The target is a bacterial anti-sigma factor antagonist, with this sequence: MALTVNIENKGKEAFITLAGQLDSAAAPSFRDAVDQVFAQPEKPEKLIIIMNDLEYMASAGLRCLVFAKQKAGATVPIVLSGVTEEVYETIEMTGFHHSVEIVENYASNA

The starting design is a 73-residue minibinder: GFREFFRRIVDLSKRLRPEAAEELAAEYKRENGAEEVRRAGLRHRDEMVEAARSIKDEEGRLILVQIIIPILQ

It meets a largely helical face of the target with its third and fourth helices. From helix 3, Val49 rests on target Thr94, and Arg53 hydrogen-bonds to target His98. Helix 4 presents Glu58, Leu62, Gln66 and Ile69 to a surface that includes target Arg63, Val66, Lys69, Gln70 and Phe96.

All structures and effects here come from comparing computed models, and none is measured. Mutations are always in the binder, and each design is made from and judged against the incumbent, the best design so far.

Q: Binder Ile69, in helix 4, lies against target Ser59, Leu62, Arg63 and Thr94. How would you describe the impact of I69N on binding?

A: Strongly negative, most likely. The model can no longer place the binder reliably. Asparagine probably puts a polar amide where target Leu62 and its neighbours favor hydrocarbon.

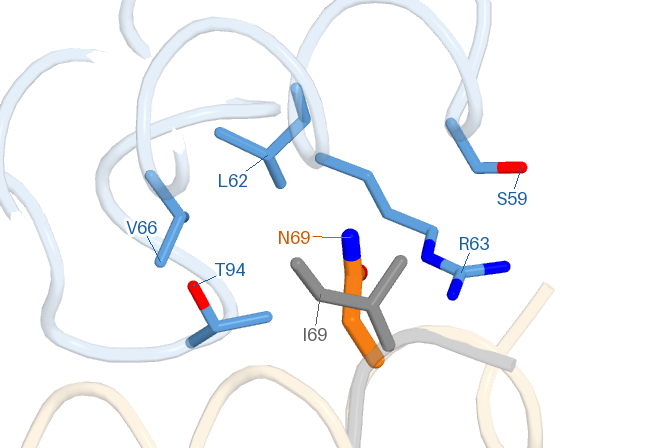
I69N laid onto the earlier design's pose, with the old side chain gray, the new one orange, and target residues including Leu62, Arg63 and Thr94 blue. The close-ups each come from a single predicted structure, whose polar contacts are dashed; the text follows the consensus of the predictions, so the two can differ.

Q: Binder Gly60, in helix 4, makes no lasting contact with the target. Should I expect G60A to boost binding?

A: No, expect about the same. Alanine generally suits a helix better than glycine, but it also stays clear of the target, and the mutation is not kept.

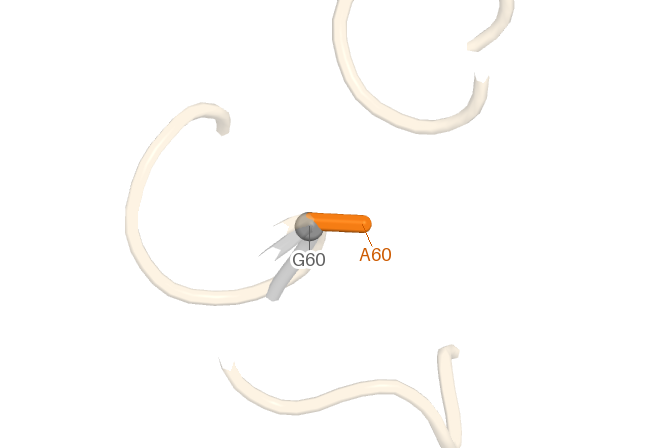
G60A, with no target residue close enough to draw.

Q: I69F puts an aromatic ring in place of the isoleucine touching target Ser59, Leu62, Arg63 and Thr94. Is this variant a stronger binder?

A: No, it is predicted to be far weaker, and no dependable complex emerges. Phenylalanine is hydrophobic too, so its size and flat shape are the likely problem.

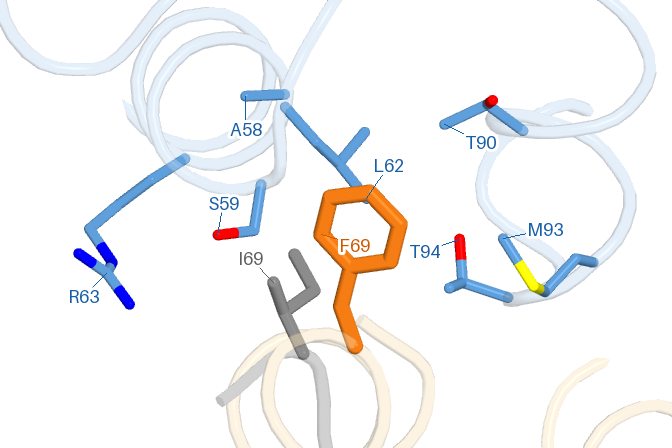
I69F near target Ser59, Leu62, Arg63 and Thr94.

Q: Binder Arg61, in helix 4, only grazes target Ser99. How does R61W alter the interaction?

A: The predicted interaction is greatly diminished, and the binder's placement becomes uncertain. So light a contact hardly explains this, though a bulky ring may fit poorly where a flexible, charged chain could turn toward water.

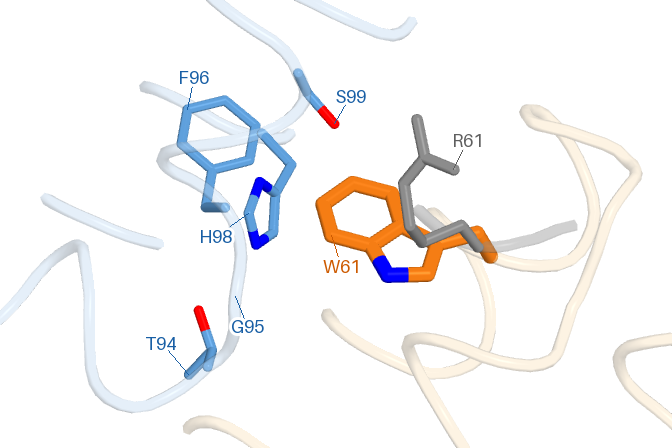
R61W near target Phe96, His98 and Ser99.

Q: Could you check whether I69W, replacing the isoleucine against target Ser59, Leu62, Arg63 and Thr94, gives the target a stronger partner than the incumbent?

A: No, a much weaker one is predicted, without a trustworthy binding mode. As with phenylalanine, the site seems to lack room for a ring.

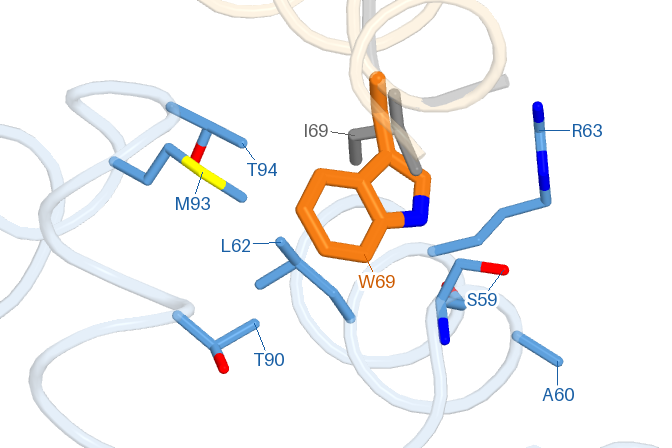
I69W near target Leu62, Arg63, Met93 and Thr94.

Q: Binder Gln66, in helix 4, rests on target Val66 and hydrogen-bonds to target Gln70 and Arg63, including the latter's backbone. What impact does Q66S have?

A: Negative, most likely. Serine loses the hydrogen bonds and just brushes target Val66, so it may be too small to fill this spot.

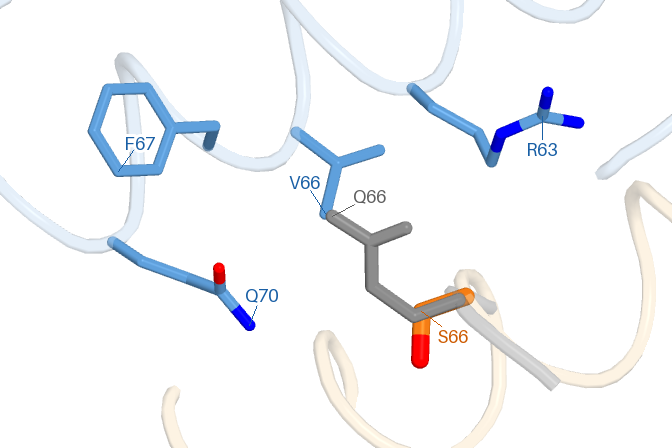
Q66S beside target Arg63, Val66 and Gln70.

Q: Binder Leu62, in helix 4, nestles among target Val66, Lys69, Gln70 and Phe96. Should I expect L62N to boost binding?

A: No, expect a steep decline. The model finds no convincing arrangement for the pair. Asparagine is close to leucine in size, but its amide is presumably a poor match for the target's valine and phenylalanine.

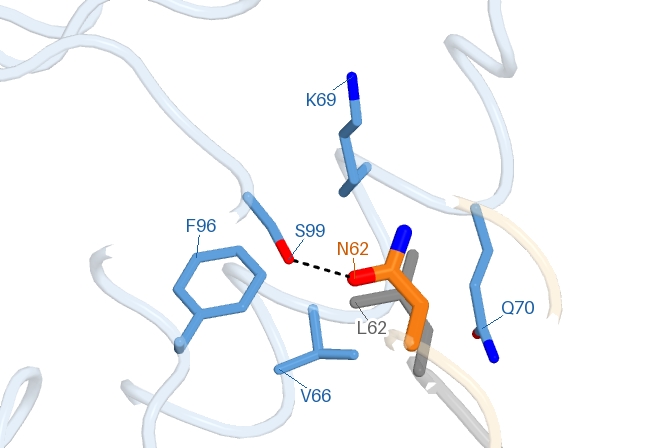
L62N among target Val66, Lys69, Gln70 and Phe96.

Q: Binder Gly60 and Pro70 both sit in helix 4, and neither touches the target consistently. Is the G60A/P70D variant a stronger binder?

A: Yes, it is predicted to be stronger, and it becomes the incumbent. Neither new residue holds a steady contact in this model, but the interface shifts. Binder Val49 gains target Gly95, binder Val65 gains target Phe96, and binder Gln73 hydrogen-bonds to target Arg63. Meanwhile binder Arg53 and Gln66 lose hydrogen bonds to target His98 and Arg63 respectively, and binder Ile69 leaves target Ser59.

Since G60A alone changed little, P70D is the likelier cause, although it is not tested alone. Proline lacks the backbone NH that a helix uses for hydrogen bonding, so replacing it may let helix 4 settle differently.

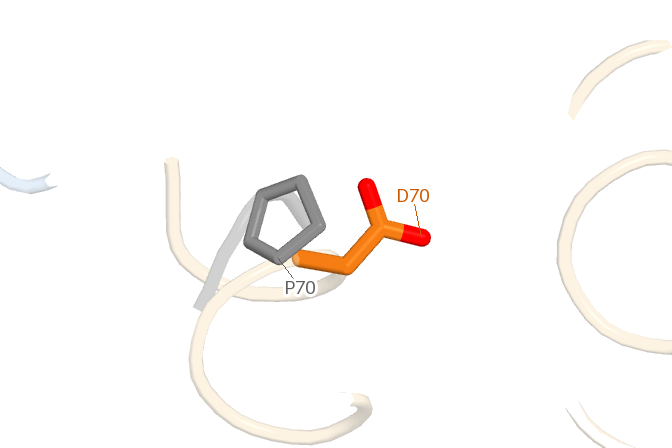
P70D, with no target residue close enough to draw.

Q: Binder Leu62 still contacts target Val66, Lys69, Gln70 and Phe96. How does L62D alter the interaction?

A: It is expected to diminish it severely, and the docking becomes unreliable. Burying a carboxylate against nonpolar side chains is costly, and the nearby target Lys69 apparently cannot compensate.

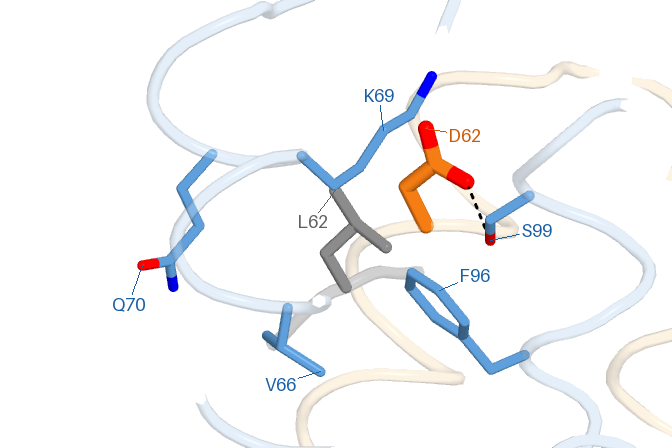
L62D among target Val66, Lys69, Gln70 and Phe96.

Q: Binder Ile69 now touches target Leu62, Arg63 and Thr94. Could you check whether I69L makes a stronger partner than the incumbent?

A: No, a far weaker one in the prediction. Leucine touches the same residues, but binder Arg45, Val49 and Val65 lose their packing on target Met93, Gly95 and Phe96 respectively. Moving the branch one carbon outward seems enough to change how the whole binder sits.

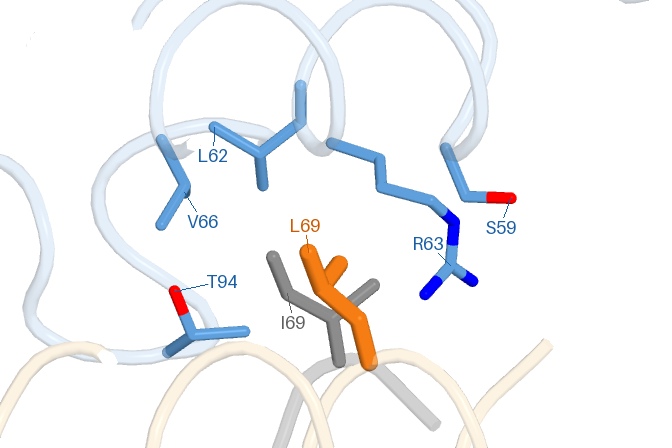
I69L against target Leu62, Arg63 and Thr94.

Q: With Ala60 and Asp70 in place, and binder Ile69 on target Leu62, Arg63 and Thr94, what is the impact of I69F?

A: Strongly negative, most likely. Once again the model cannot settle on a complex, which suggests that the shifted interface has no more room for a ring.

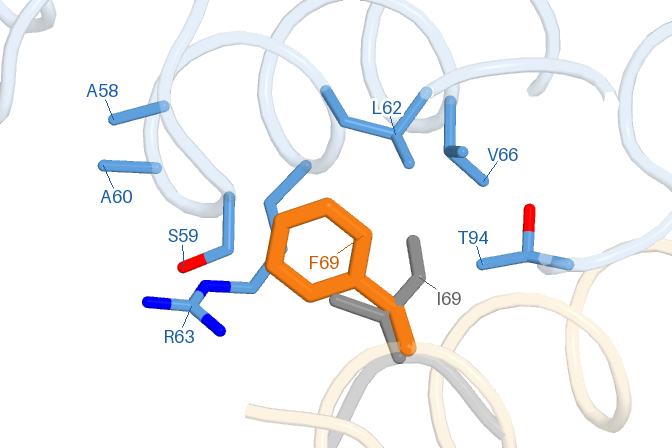
I69F laid onto the earlier design's pose, near target Leu62, Arg63 and Thr94.

Q: Binder Leu72, at the end of helix 4, lightly touches target Met93 and Thr94. Should I expect L72E to boost binding?

A: No, expect a decline. Glutamate keeps the same faint contacts, so these explain little. A charge may simply be less suitable than leucine beside a methionine.

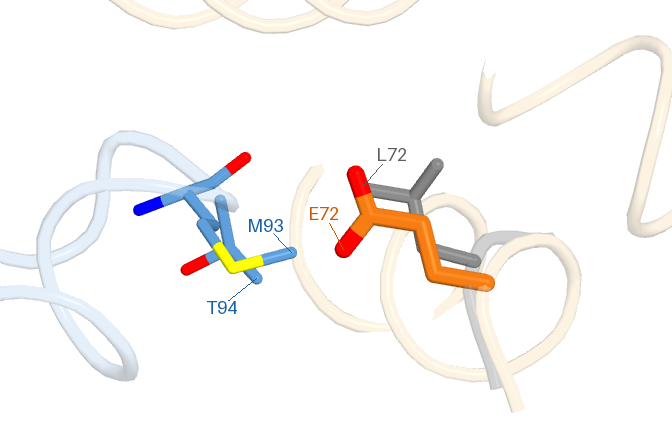
L72E beside target Met93 and Thr94.

Q: Binder Arg45, in helix 3, lies on target Met93, and binder Leu62 on target Val66, Lys69, Gln70 and Phe96. Is the R45Q/L62W variant a stronger binder?

A: No, it is modelled as far weaker, with no well-defined placement. Tryptophan may overfill the leucine's site and glutamine may cover the methionine less well, but their effects cannot be separated.

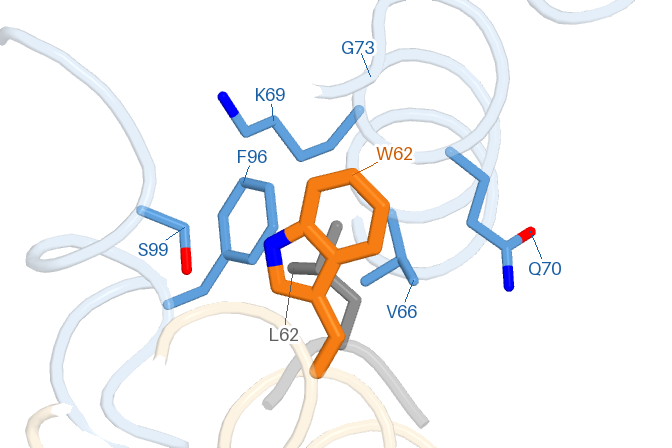
L62W near target Val66, Lys69, Gln70 and Phe96.

Q: In the incumbent, binder Gln66 rests on target Val66 and hydrogen-bonds to target Gln70. How does Q66N alter the interaction?

A: The predicted interaction is enhanced, and this design is the new incumbent. The contacts do not show why: asparagine only skims target Arg63, Val66 and Gln70, and binder Val65 loses touch with target Val66. A shorter amide may fit more easily, though the earlier loss with serine shows that smaller is not always better.

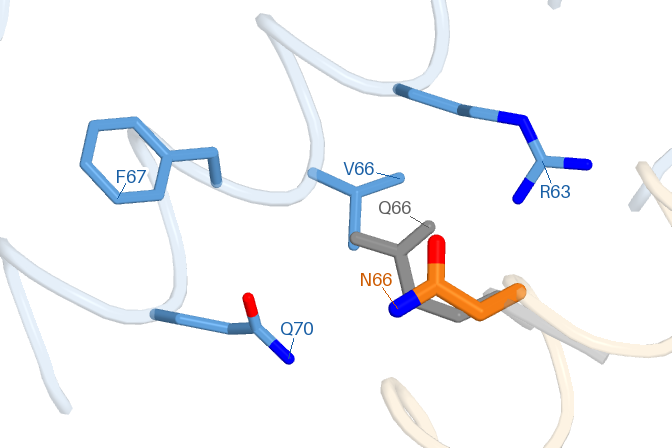
Q66N beside target Arg63, Val66 and Gln70.

Q: Binder Val65, in helix 4, leans on target Phe96. Could you check whether V65I gives the target a stronger partner?

A: Yes, a stronger one is predicted, and it takes over as incumbent. Isoleucine keeps the contact with target Phe96, and binder Arg45 gains a hydrogen bond to the backbone of target Glu92. The extra carbon probably fills the space by the ring better while preserving valine's branching.

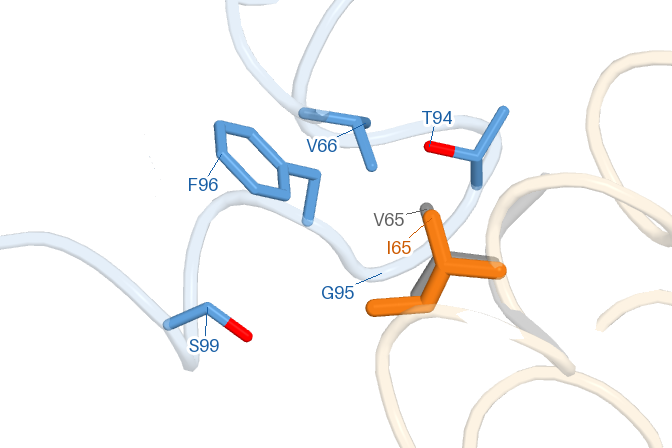
V65I near target Val66, Thr94 and Phe96.

Q: Binder Leu62 reaches target Val66, Lys69, Gln70 and Phe96. How would you describe the impact of L62I?

A: Strongly negative, most likely. Isoleucine keeps target Val66 and Lys69 but loses Gln70 and Phe96. Branching next to the backbone appears to deny it the reach of leucine's forked tip.

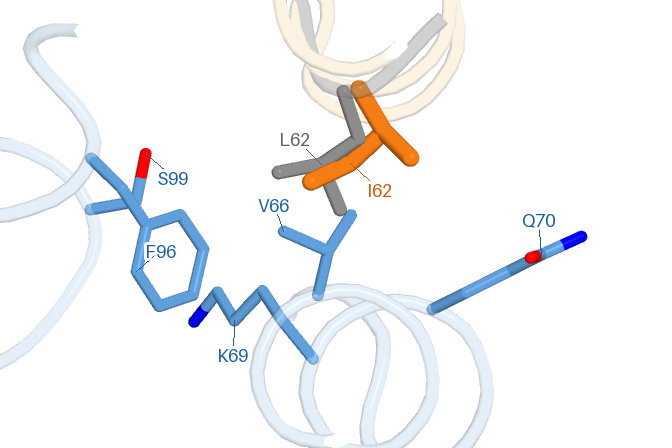
L62I near target Val66, Lys69, Gln70 and Phe96.

Q: In the incumbent, binder Asn66 sits on target Val66, and binder Asp70 forms a salt bridge with target Arg63. Should I expect N66F/D70E to boost binding?

A: No, expect a decline. Phenylalanine spreads across target Arg63, Val66 and Gln70, while glutamate makes only a glancing contact with Arg63. The lost salt bridge may outweigh the added packing, but neither mutation is tested alone.

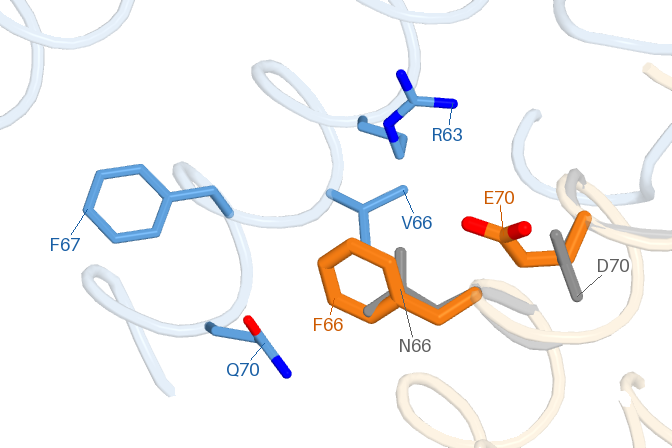
N66F/D70E near target Arg63, Val66 and Gln70.

Q: Binder Arg45 lies along target Met93 and hydrogen-bonds to the backbones of target Glu92 and Met93. Is the R45K variant a stronger binder?

A: No, it is predicted to be weaker. Lysine keeps the charge and the packing on target Met93 but loses the hydrogen bonds. Arginine's broad guanidinium group is probably better at reaching neighbouring backbone carbonyls.

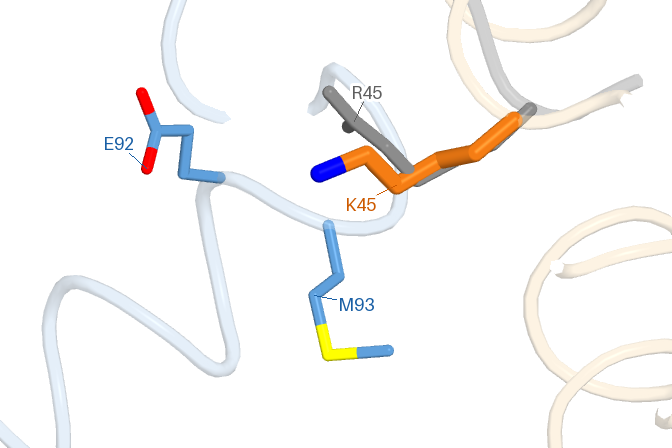
R45K beside target Glu92 and Met93.

Q: Binder Ile68, in helix 4, rests against target Thr94. How does I68H alter the interaction?

A: It leaves predicted binding essentially unaltered, so the incumbent stays. Histidine keeps the packing and adds a hydrogen bond to the backbone of target Thr94. However, binder Arg45 loses its bonds to the target's backbone, and binder Val49 comes off target Thr94. The gains and losses seem to cancel.

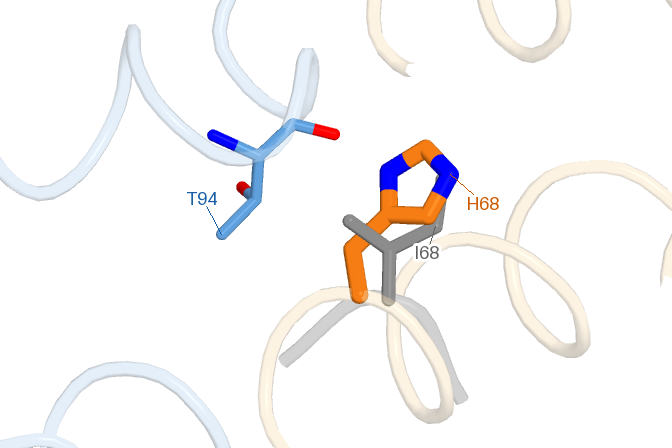
I68H beside target Thr94.

The best design overall carries G60A/V65I/Q66N/P70D. It has a confidently modelled interface and is predicted to bind far better than the start: GFREFFRRIVDLSKRLRPEAAEELAAEYKRENGAEEVRRAGLRHRDEMVEAARSIKDEEARLILINIIIDILQ

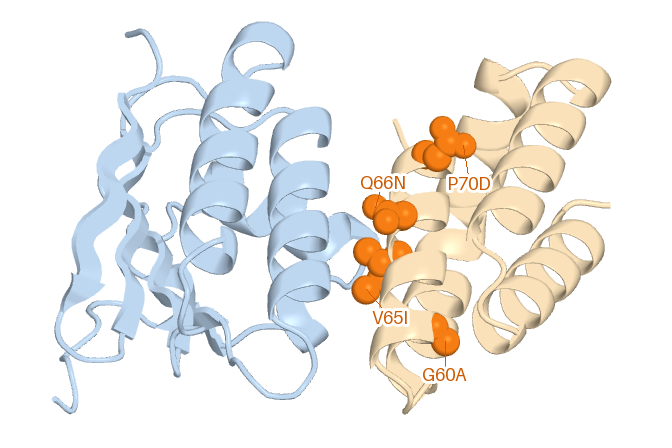
The final complex, with the target pale blue, the binder pale orange, and side chains that differ from the start as orange spheres.

The predictions favor a closely fitted aliphatic core on the binder's helix 4: Leu62 over target Val66 and Phe96, Ile65 on target Phe96, and Ile69 among target Leu62, Arg63 and Thr94. Shape matters as much as hydrophobicity, since even exchanging leucine and isoleucine at binder position 62 or 69 is heavily penalized, as are the polar and aromatic replacements tried there.

Around that core, the models prefer binder Arg45 bonding to the backbone of target Glu92 and Met93, a compact amide at binder position 66, and Asp70 paired with target Arg63. Binder Glu58, Arg61 and Gln73 add polar links to target Lys69, Ser99, and Ser59 and Arg63 respectively. Binder positions 60 and 68 tolerate the alternatives tried. The predictions argue against tryptophan at 61, serine at 66, lysine at 45, glutamate at 72 and, probably, proline at 70.